Biochemist: The target is the morphology and auto-aggregation control protein from Pseudomonadota.

Its sequence is: MNIRDLEYLVALAEHRHFRRAADSCHVSQPTLSGQIRKLEDELGVMLLERTSRKVLFTQAGLLLVEQARTVLREVKVLKEMASQQGEAMSGPLHIGLIPTVGPYLLPQIIPTLP

The starting minibinder is: SRRARAEEEARRQFLGLIRLVLRNMLEQLERLAERFLAQVEENARRGNWERIDQLVGRFIRQVREAAEEALRSIRFFFAQYLDRLEEIREEED

Modelled complex:
Amino acid sequence: MNIRDLEYLVALAEHRHFRRAADSCHVSQPTLSGQIRKLEDELGVMLLERTSRKVLFTQAGLLLVEQARTVLREVKVLKEMASQQGEAMSGPLHIGLIPTVGPYLLPQIIPTLP
Amino acid sequence: SRRARAEEEARRQFLGLIRLVLRNMLEQLERLAERFLAQVEENARRGNWERIDQLVGRFIRQVREAAEEALRSIRFFFAQYLDRLEEIREEED
């Protein structure tokens, strides 16, 4: 499971239409549908009602969509925290160093997150 | 009746999801406020009052974004609730 899978799930929830969700994520509909099915297999639960003509989420699916939004929000916070460290170091030279040392700084930030 | 029980279950699930959204939003707002206050305290110590004004604007925007995100979740959950009710009615007919 990766962050991209959560983005696909949230996009499907937002659009309630496979094609529109896939378009918003810049992938094909088969790719989005296949990744959601893979996510269901990895989690061991169905997220979508199989017999509905509409995009209808199961209760587990609705709960997972809400949790996915929370995870994606925390990813944005993580990226913002990294950006603030570069801003605190301020100056063209310090900003230039962040792209080259990013892998070393992220591990220090990540271990302090819950 | 079977329809009435299914409708009550859908209502219960929807209200539970609303409670979850509100809880998540409250936690998000608390974290935003904590980070904002820490940044204000640091800049006040350094006398950076112009930076504090910028931080206030950012904080207000972040609060607005949190509320908008919660509204999107609520709209989605309500749309799903309505679709569930429609499916229940069609199954009985």

Structural biologist: Every structure and binding outcome here is a computational prediction, not an assay result.

Biochemist: The first candidate is D83F. Binder Asp83 forms salt bridges with target Arg16 and Lys54. Should I worry about wrecking binding?

Structural biologist: Yes, binding is predicted to worsen. Phenylalanine still rests against target Lys54, but both bridges vanish and the binder shifts. This basic patch probably needs a negative partner. The starting design remains our baseline.

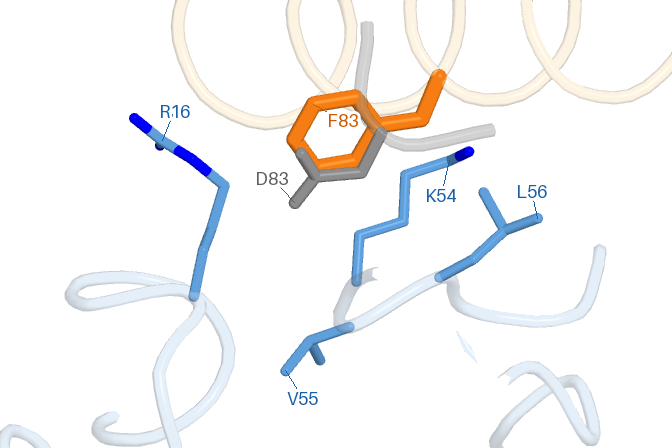
D83F beside target Arg16 and Lys54, with the old side chain gray, the new one orange and target residues blue. Throughout, dashed lines are the polar contacts of just the one model drawn; only those that persist from model to model count as bonds in the text.

Biochemist: Binder Gln13 touches target Gln59. Binder Gln80 hydrogen-bonds to the target backbone at Val55 and Phe57, while binder Arg84 bonds to that Phe57 backbone and pairs with target Glu49. Can Q13Y, Q80M and R84H together be considered beneficial?

Structural biologist: No, they are predicted to be highly detrimental. The binder cannot be placed reliably, so its new contacts are unknown. Methionine cannot replace an amide's hydrogen bonds, and histidine is shorter than arginine and mostly neutral. Either could loosen the hold on this target loop, but no single mutation can be blamed.

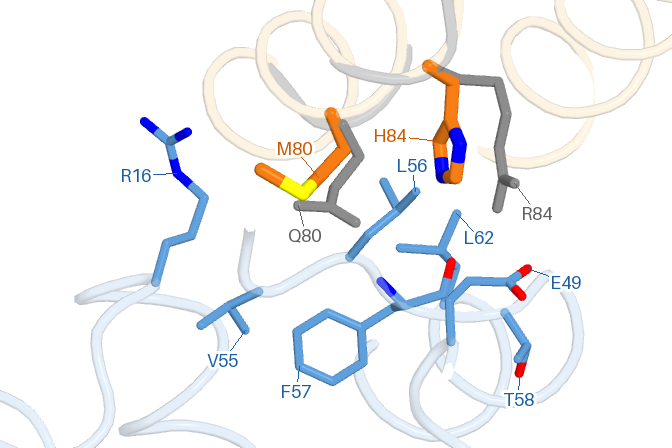
Q80M and R84H overlaid on the earlier pose, near target Glu49, Val55, Leu56 and Phe57.

Biochemist: What's the verdict on E65D? Binder Glu65 only grazes target Lys76.

Structural biologist: Indifferent, with no real change predicted. The binder shifts and the shorter aspartate has no lasting target contact, but there is probably little to lose.

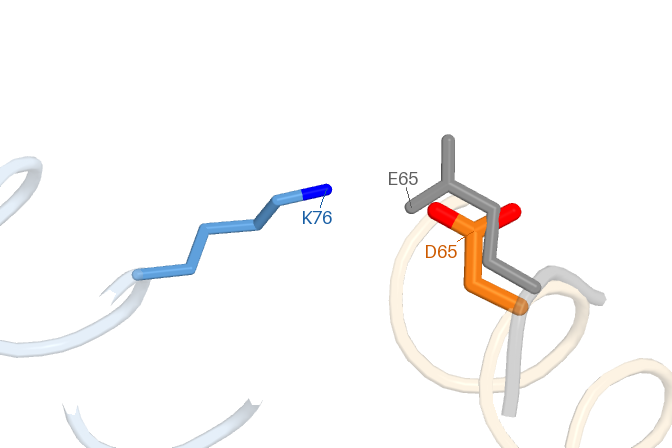
E65D beside target Lys76.

Biochemist: Binder Arg35 and Arg58 brush target Val77 and Gln84, respectively, while binder Phe76 nestles among target Ala13, Arg16, Phe57, Leu62 and Val65. Do R35A, R58L and F76Y together favor binding or disfavor it?

Structural biologist: They disfavor it in the predictions. The binder moves, and its Tyr76 touches target Ala13, Glu14 and Val65, leaving Arg16, Phe57 and Leu62. Binder Ala35 meets target Leu93, while binder Leu58 has no stable partner. The added hydroxyl may suit this largely hydrophobic pocket poorly, though its effect isn't isolated.

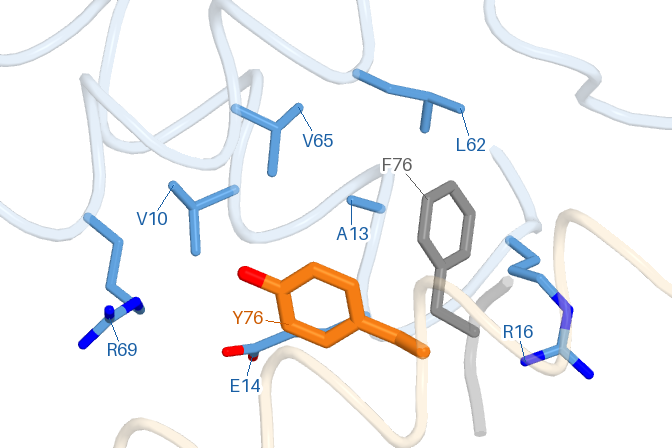
F76Y among target Ala13, Glu14, Arg16, Leu62 and Val65.

Biochemist: Next come V21A, L55A and E69D. Binder Val21 skims target Glu66, binder Leu55 has no regular target contact, and binder Glu69 pairs with target Arg73. Should I be worried about binding?

Structural biologist: No, predicted binding improves, and this becomes the baseline. Binder Asp69 keeps the Arg73 bridge, and the alanines add no contacts. The binder resettles so that its Arg61 and Glu65 form salt bridges with target Glu80 and Lys76, and its Arg58 lies against target Gln84. The shorter side chains may let the second helix sit better, but the credit belongs to the set.

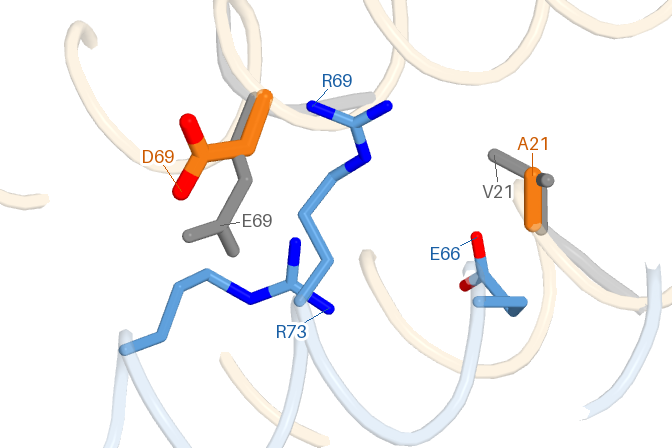
E69D and V21A near target Glu66, Arg69 and Arg73, with the old binder overlaid on the new pose.

Biochemist: Binder Leu26, in the first helix, makes no sustained target contact. Would you call L26V beneficial?

Structural biologist: No, it is predicted to be inconsequential. The pose moves, but valine doesn't engage the target either, so we keep leucine.

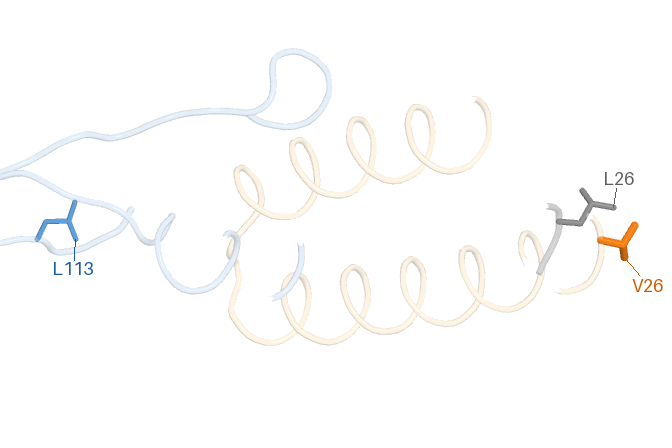
L26V with target Leu113.

Biochemist: Binder Trp49, in the second helix, also lacks a regular target partner. What's the verdict on W49M?

Structural biologist: Indifferent: computed binding is about the same. Methionine finds no partner either, which likely explains the tolerance.

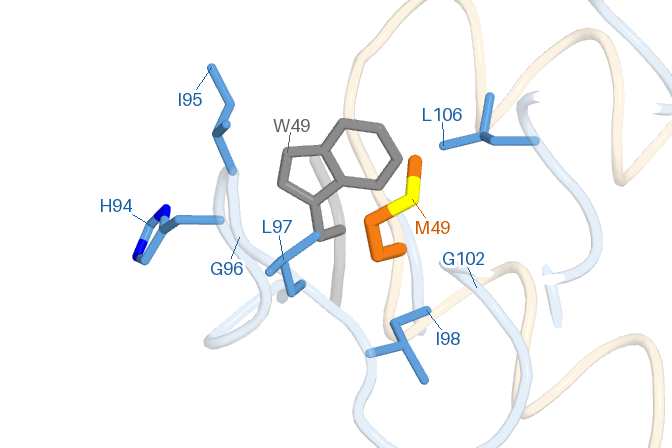
W49M with target His94, Leu97, Ile98 and Leu106.

Biochemist: Binder Glu65 now pairs with target Lys76, binder Phe76 fills its pocket, and binder Arg84 contacts target Glu49 and Leu56. Does combining E65K, F76Y and R84Q favor binding or disfavor it?

Structural biologist: It strongly disfavors predicted binding. Binder Lys65 puts a positive charge beside target Lys76, binder Tyr76 trades target Phe57 and Leu62 for Arg69, and binder Gln84 disengages. Binder Arg61 and Gln62 also lose target Glu80. Repulsion, a poorer pocket fit and lost salt bridges could all contribute.

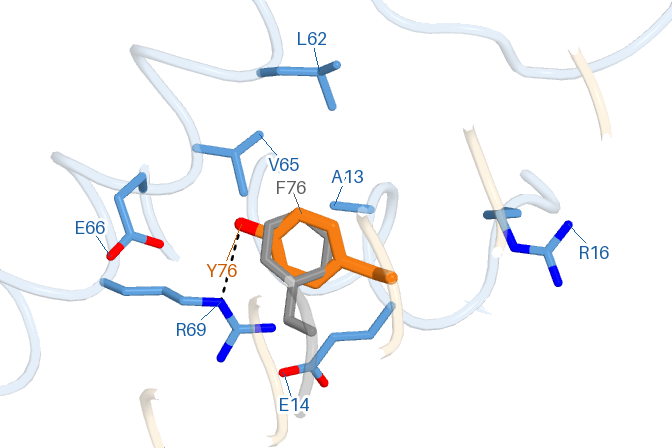
F76Y among target Ala13, Leu62, Val65 and Arg69.

Biochemist: Binder Phe77 lies against target Leu62 and Glu66. Is F77R cause for concern?

Structural biologist: Yes, binding is predicted to worsen greatly, and no dependable arrangement of the complex emerges. Although arginine might seem a match for target Glu66, the ring probably matters because it covers Leu62 and the carbon stem of that glutamate. A nearby charge doesn't necessarily call for its opposite.

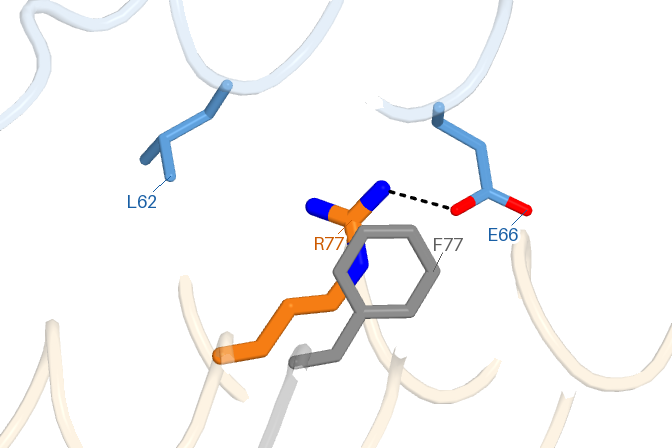
F77R beside target Leu62 and Glu66.

Biochemist: Binder Leu20 rests on target Glu66, which binder Ala21 just brushes, and binder Asp53 has no consistent target contact. Can L20F, A21F and D53N be regarded as beneficial?

Structural biologist: No, the combination is modelled as detrimental. Both rings touch target Glu66, binder Phe20 also reaches target Leu63 and Gln67, and binder Asn53 grazes target Leu97. However, binder Gln80 and Arg84 lose their packing against target Phe57 and Leu56, respectively. Extra bulk on the first helix may compromise the second helix's fit against the loop.

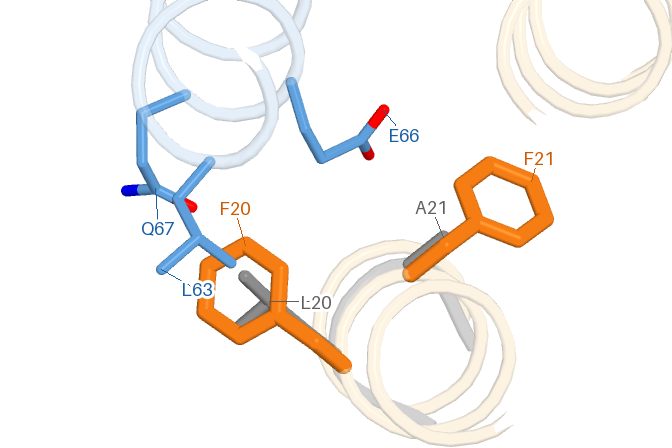
L20F and A21F beside target Leu63, Glu66 and Gln67.

Biochemist: What's the verdict on L22F, I52L and R61K? Binder Leu22 and Ile52 don't consistently touch the target, while binder Arg61 pairs with target Glu80.

Structural biologist: No real change is expected. Lysine preserves the salt bridge and the other two positions stay disengaged, suggesting that either positive side chain serves at binder position 61.

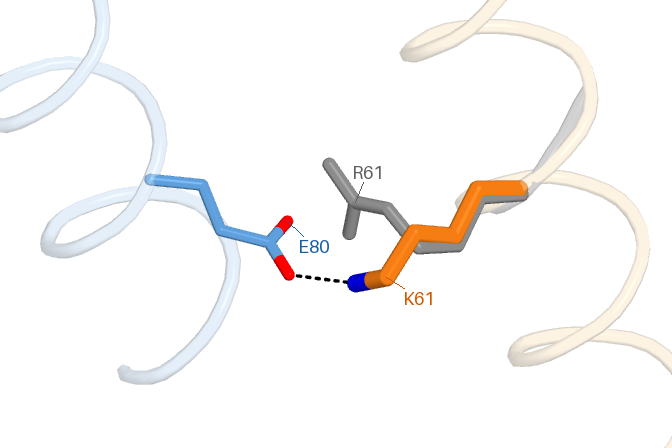
R61K beside target Glu80, with the old binder overlaid on the new pose.

Biochemist: Besides that Arg61 bridge, binder Ala79 touches target Arg16, and binder Asp83 pairs with target Arg16 and Lys54. Do R61Q, A79E and D83N favor binding or disfavor it?

Structural biologist: They disfavor it, by prediction. Binder Glu79 gains a bridge to target Arg16, but binder Gln61 loses target Glu80, and binder Asn83 merely brushes target Lys54 and Leu56. The new pairing apparently cannot repay those losses. That agrees with D83F, although this candidate doesn't isolate position 83.

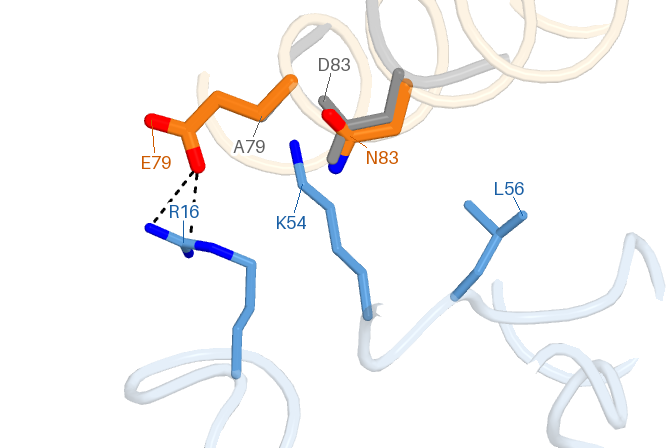
D83N and A79E near target Arg16, Lys54 and Leu56, with the old binder overlaid on the new pose.

Biochemist: Binder Gln80 bonds to the backbone of target Val55 and Phe57, and packs against Leu56, Phe57 and Leu62. Should I worry about Q80N?

Structural biologist: No, it is predicted to enhance binding, and it joins the baseline. In a shifted pose, binder Asn80 keeps the backbone bond to target Phe57 and the packing with Phe57 and Leu62, giving up Val55 and Leu56. The contacts alone don't explain the gain. Perhaps the shorter amide holds the loop at a more comfortable distance.

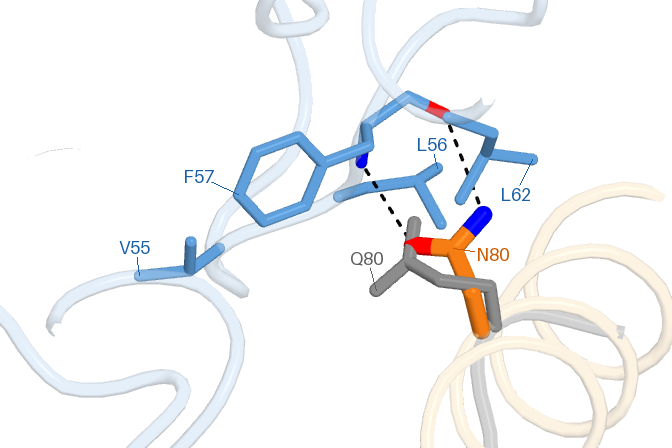
Q80N near target Val55, Leu56, Phe57 and Leu62, with the old binder overlaid on the new pose.

Biochemist: In this baseline, binder Glu65 pairs with target Lys76 but also sits near target Glu80. Can E65D count as beneficial here?

Structural biologist: No, its predicted effect is negligible. Aspartate keeps the bridge as the binder shifts, and no longer sits close to the target's like-charged Glu80. Either acid seems adequate, and glutamate stays.

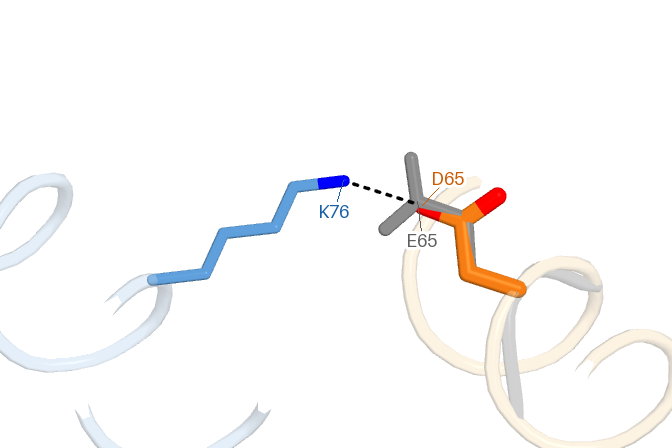
E65D beside target Lys76, with the old binder overlaid on the new pose.

Biochemist: Binder Glu42 has no persistent target contact. What's the verdict on E42Q?

Structural biologist: Indifferent, according to the predictions. Binder Gln42 meets target His94, while binder Glu87 stops packing against target Ser52. These changes may cancel, or both may be minor.

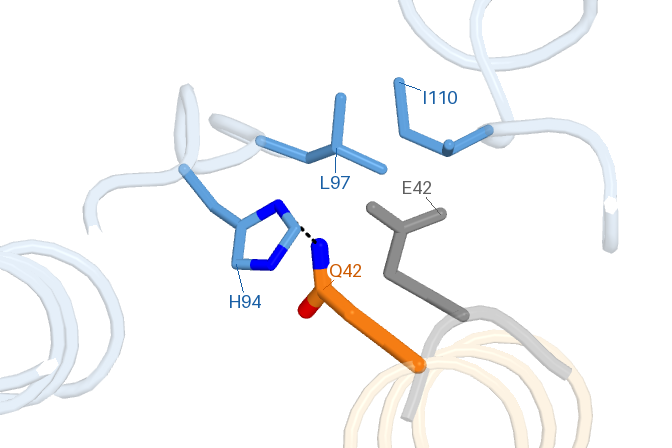
E42Q with target His94, Leu97 and Ile110.

Biochemist: Binder Ala79 touches target Arg16, binder Asn80 holds the target's Phe57 backbone, and binder Glu87 bonds to target Ser52 and touches Leu56. Do A79Q, N80F and E87I favor binding or disfavor it?

Structural biologist: They heavily disfavor computed binding. Binder Gln79 still meets target Arg16, but binder Phe80 retains only target Leu62, and binder Ile87 scarcely reaches target Leu56. The first helix also loses contacts with target Leu62, Leu63 and Arg73. Replacing hydrogen-bonding groups with hydrophobic ones plausibly releases the loop and unseats the binder, though the mutations' shares are unknown.

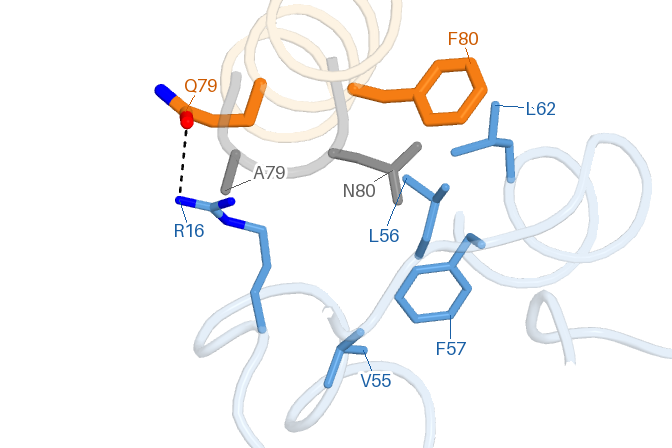
N80F and A79Q near target Arg16, Phe57 and Leu62.

Biochemist: Binder Glu41 has no regular partner on the target. Should I fear for binding with E41I?

Structural biologist: No, it seems to leave predicted binding alone. The pose shifts, but isoleucine also stays out of the interface, which is probably why.

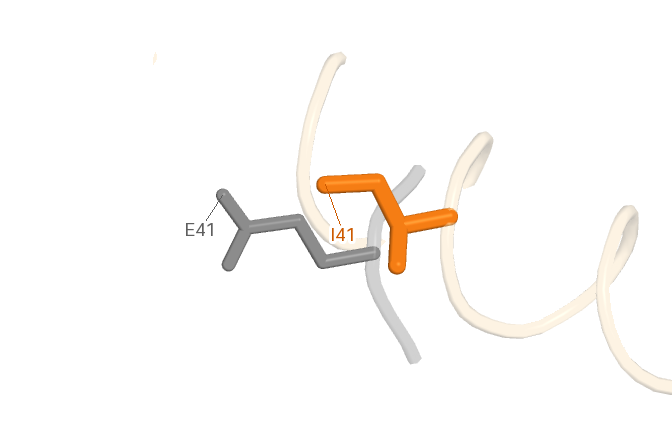
E41I, with no target residue close enough to draw.

Biochemist: Binder Gln54 likewise lacks a stable target contact. Is Q54R beneficial?

Structural biologist: No, it is modelled as inconsequential. Arginine only skims target Glu87, apparently too little for the opposite charges to form a useful bridge.

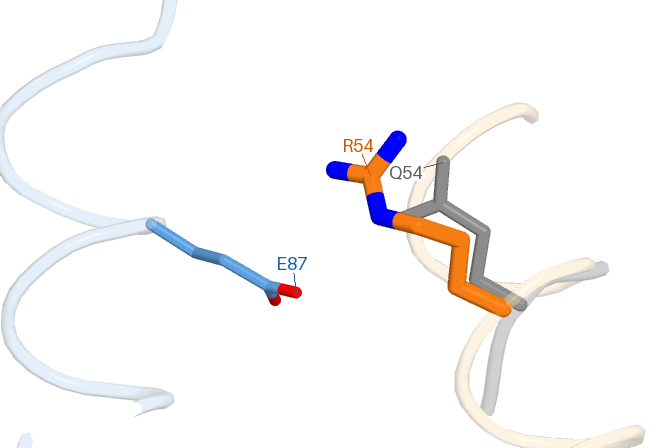
Q54R beside target Glu87.

Biochemist: Binder Glu90 forms a salt bridge with target Arg53. What's the verdict on E90I?

Structural biologist: Indifferent, with predicted binding essentially unchanged. Isoleucine loses the contact, so that bridge seems dispensable, perhaps because a pairing near the binder's end is exposed to water.

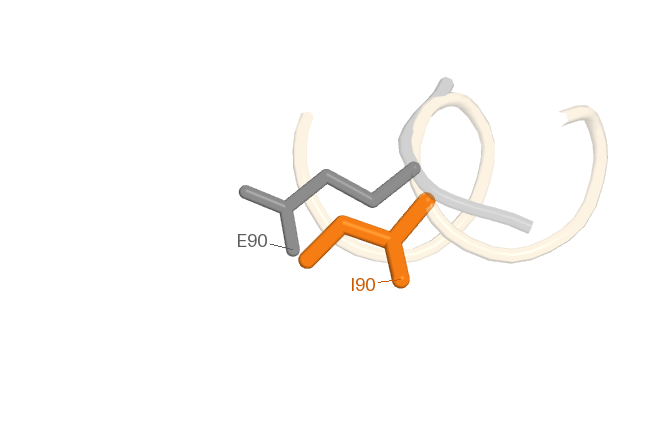
E90I, with the old binder overlaid on the new pose and no target residue close enough to draw.

Biochemist: Which design comes out best overall?

Structural biologist: The one carrying V21A, L55A, E69D and Q80N. Its predicted binding is far better than the starting design's, and its interface is modelled with confidence.

Its sequence is: SRRARAEEEARRQFLGLIRLALRNMLEQLERLAERFLAQVEENARRGNWERIDQAVGRFIRQVREAAEDALRSIRFFFANYLDRLEEIREEED

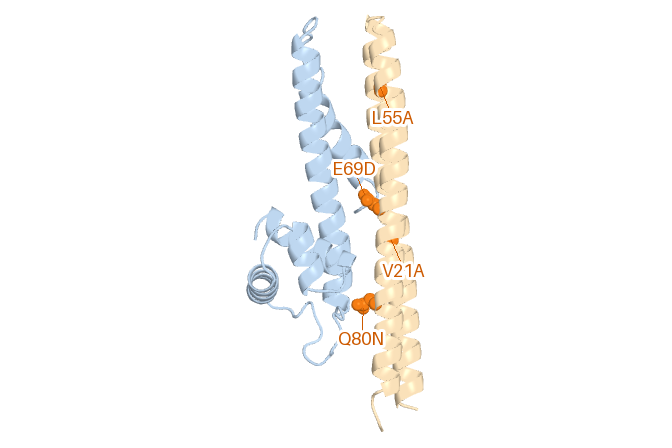
The whole final complex, with the target pale blue, the binder pale orange and side chains that differ from the start as orange spheres.

Biochemist: So what does this target want from a binder?

Structural biologist: The predictions favor a hydrophobic center flanked by matched polar groups, mostly on the binder's second helix. Binder Phe76 fits among target Ala13, Phe57, Leu62 and Val65, and binder Phe77 covers target Leu62 and Glu66. Beside them, position 80 does best with an amide that bonds to the target's Phe57 backbone, asparagine ahead of glutamine.

On one flank, the predictions favor an acid at binder position 83 for target Arg16 and Lys54, and the best design keeps binder Arg84 for target Glu49. On the other, it has a positive residue at 61 for target Glu80, and acids at 65 and 69 for target Lys76 and Arg73. The first helix adds Leu17 against target Leu62 and Leu63, and its Asn24, Gln28 and Arg31 meet target Glu66, Arg73 and Glu74, though no candidate probes those binder positions.

The predictions argue against arginine at binder position 77 and against trading the acid at 83 for a ring. Tyrosine at 76, hydrophobic residues at 80, lysine at 65, replacing Arg84, and rings at 20 and 21 also look risky, though each appears only alongside other mutations. Single mutations at binder positions with little or no target contact make little predicted difference.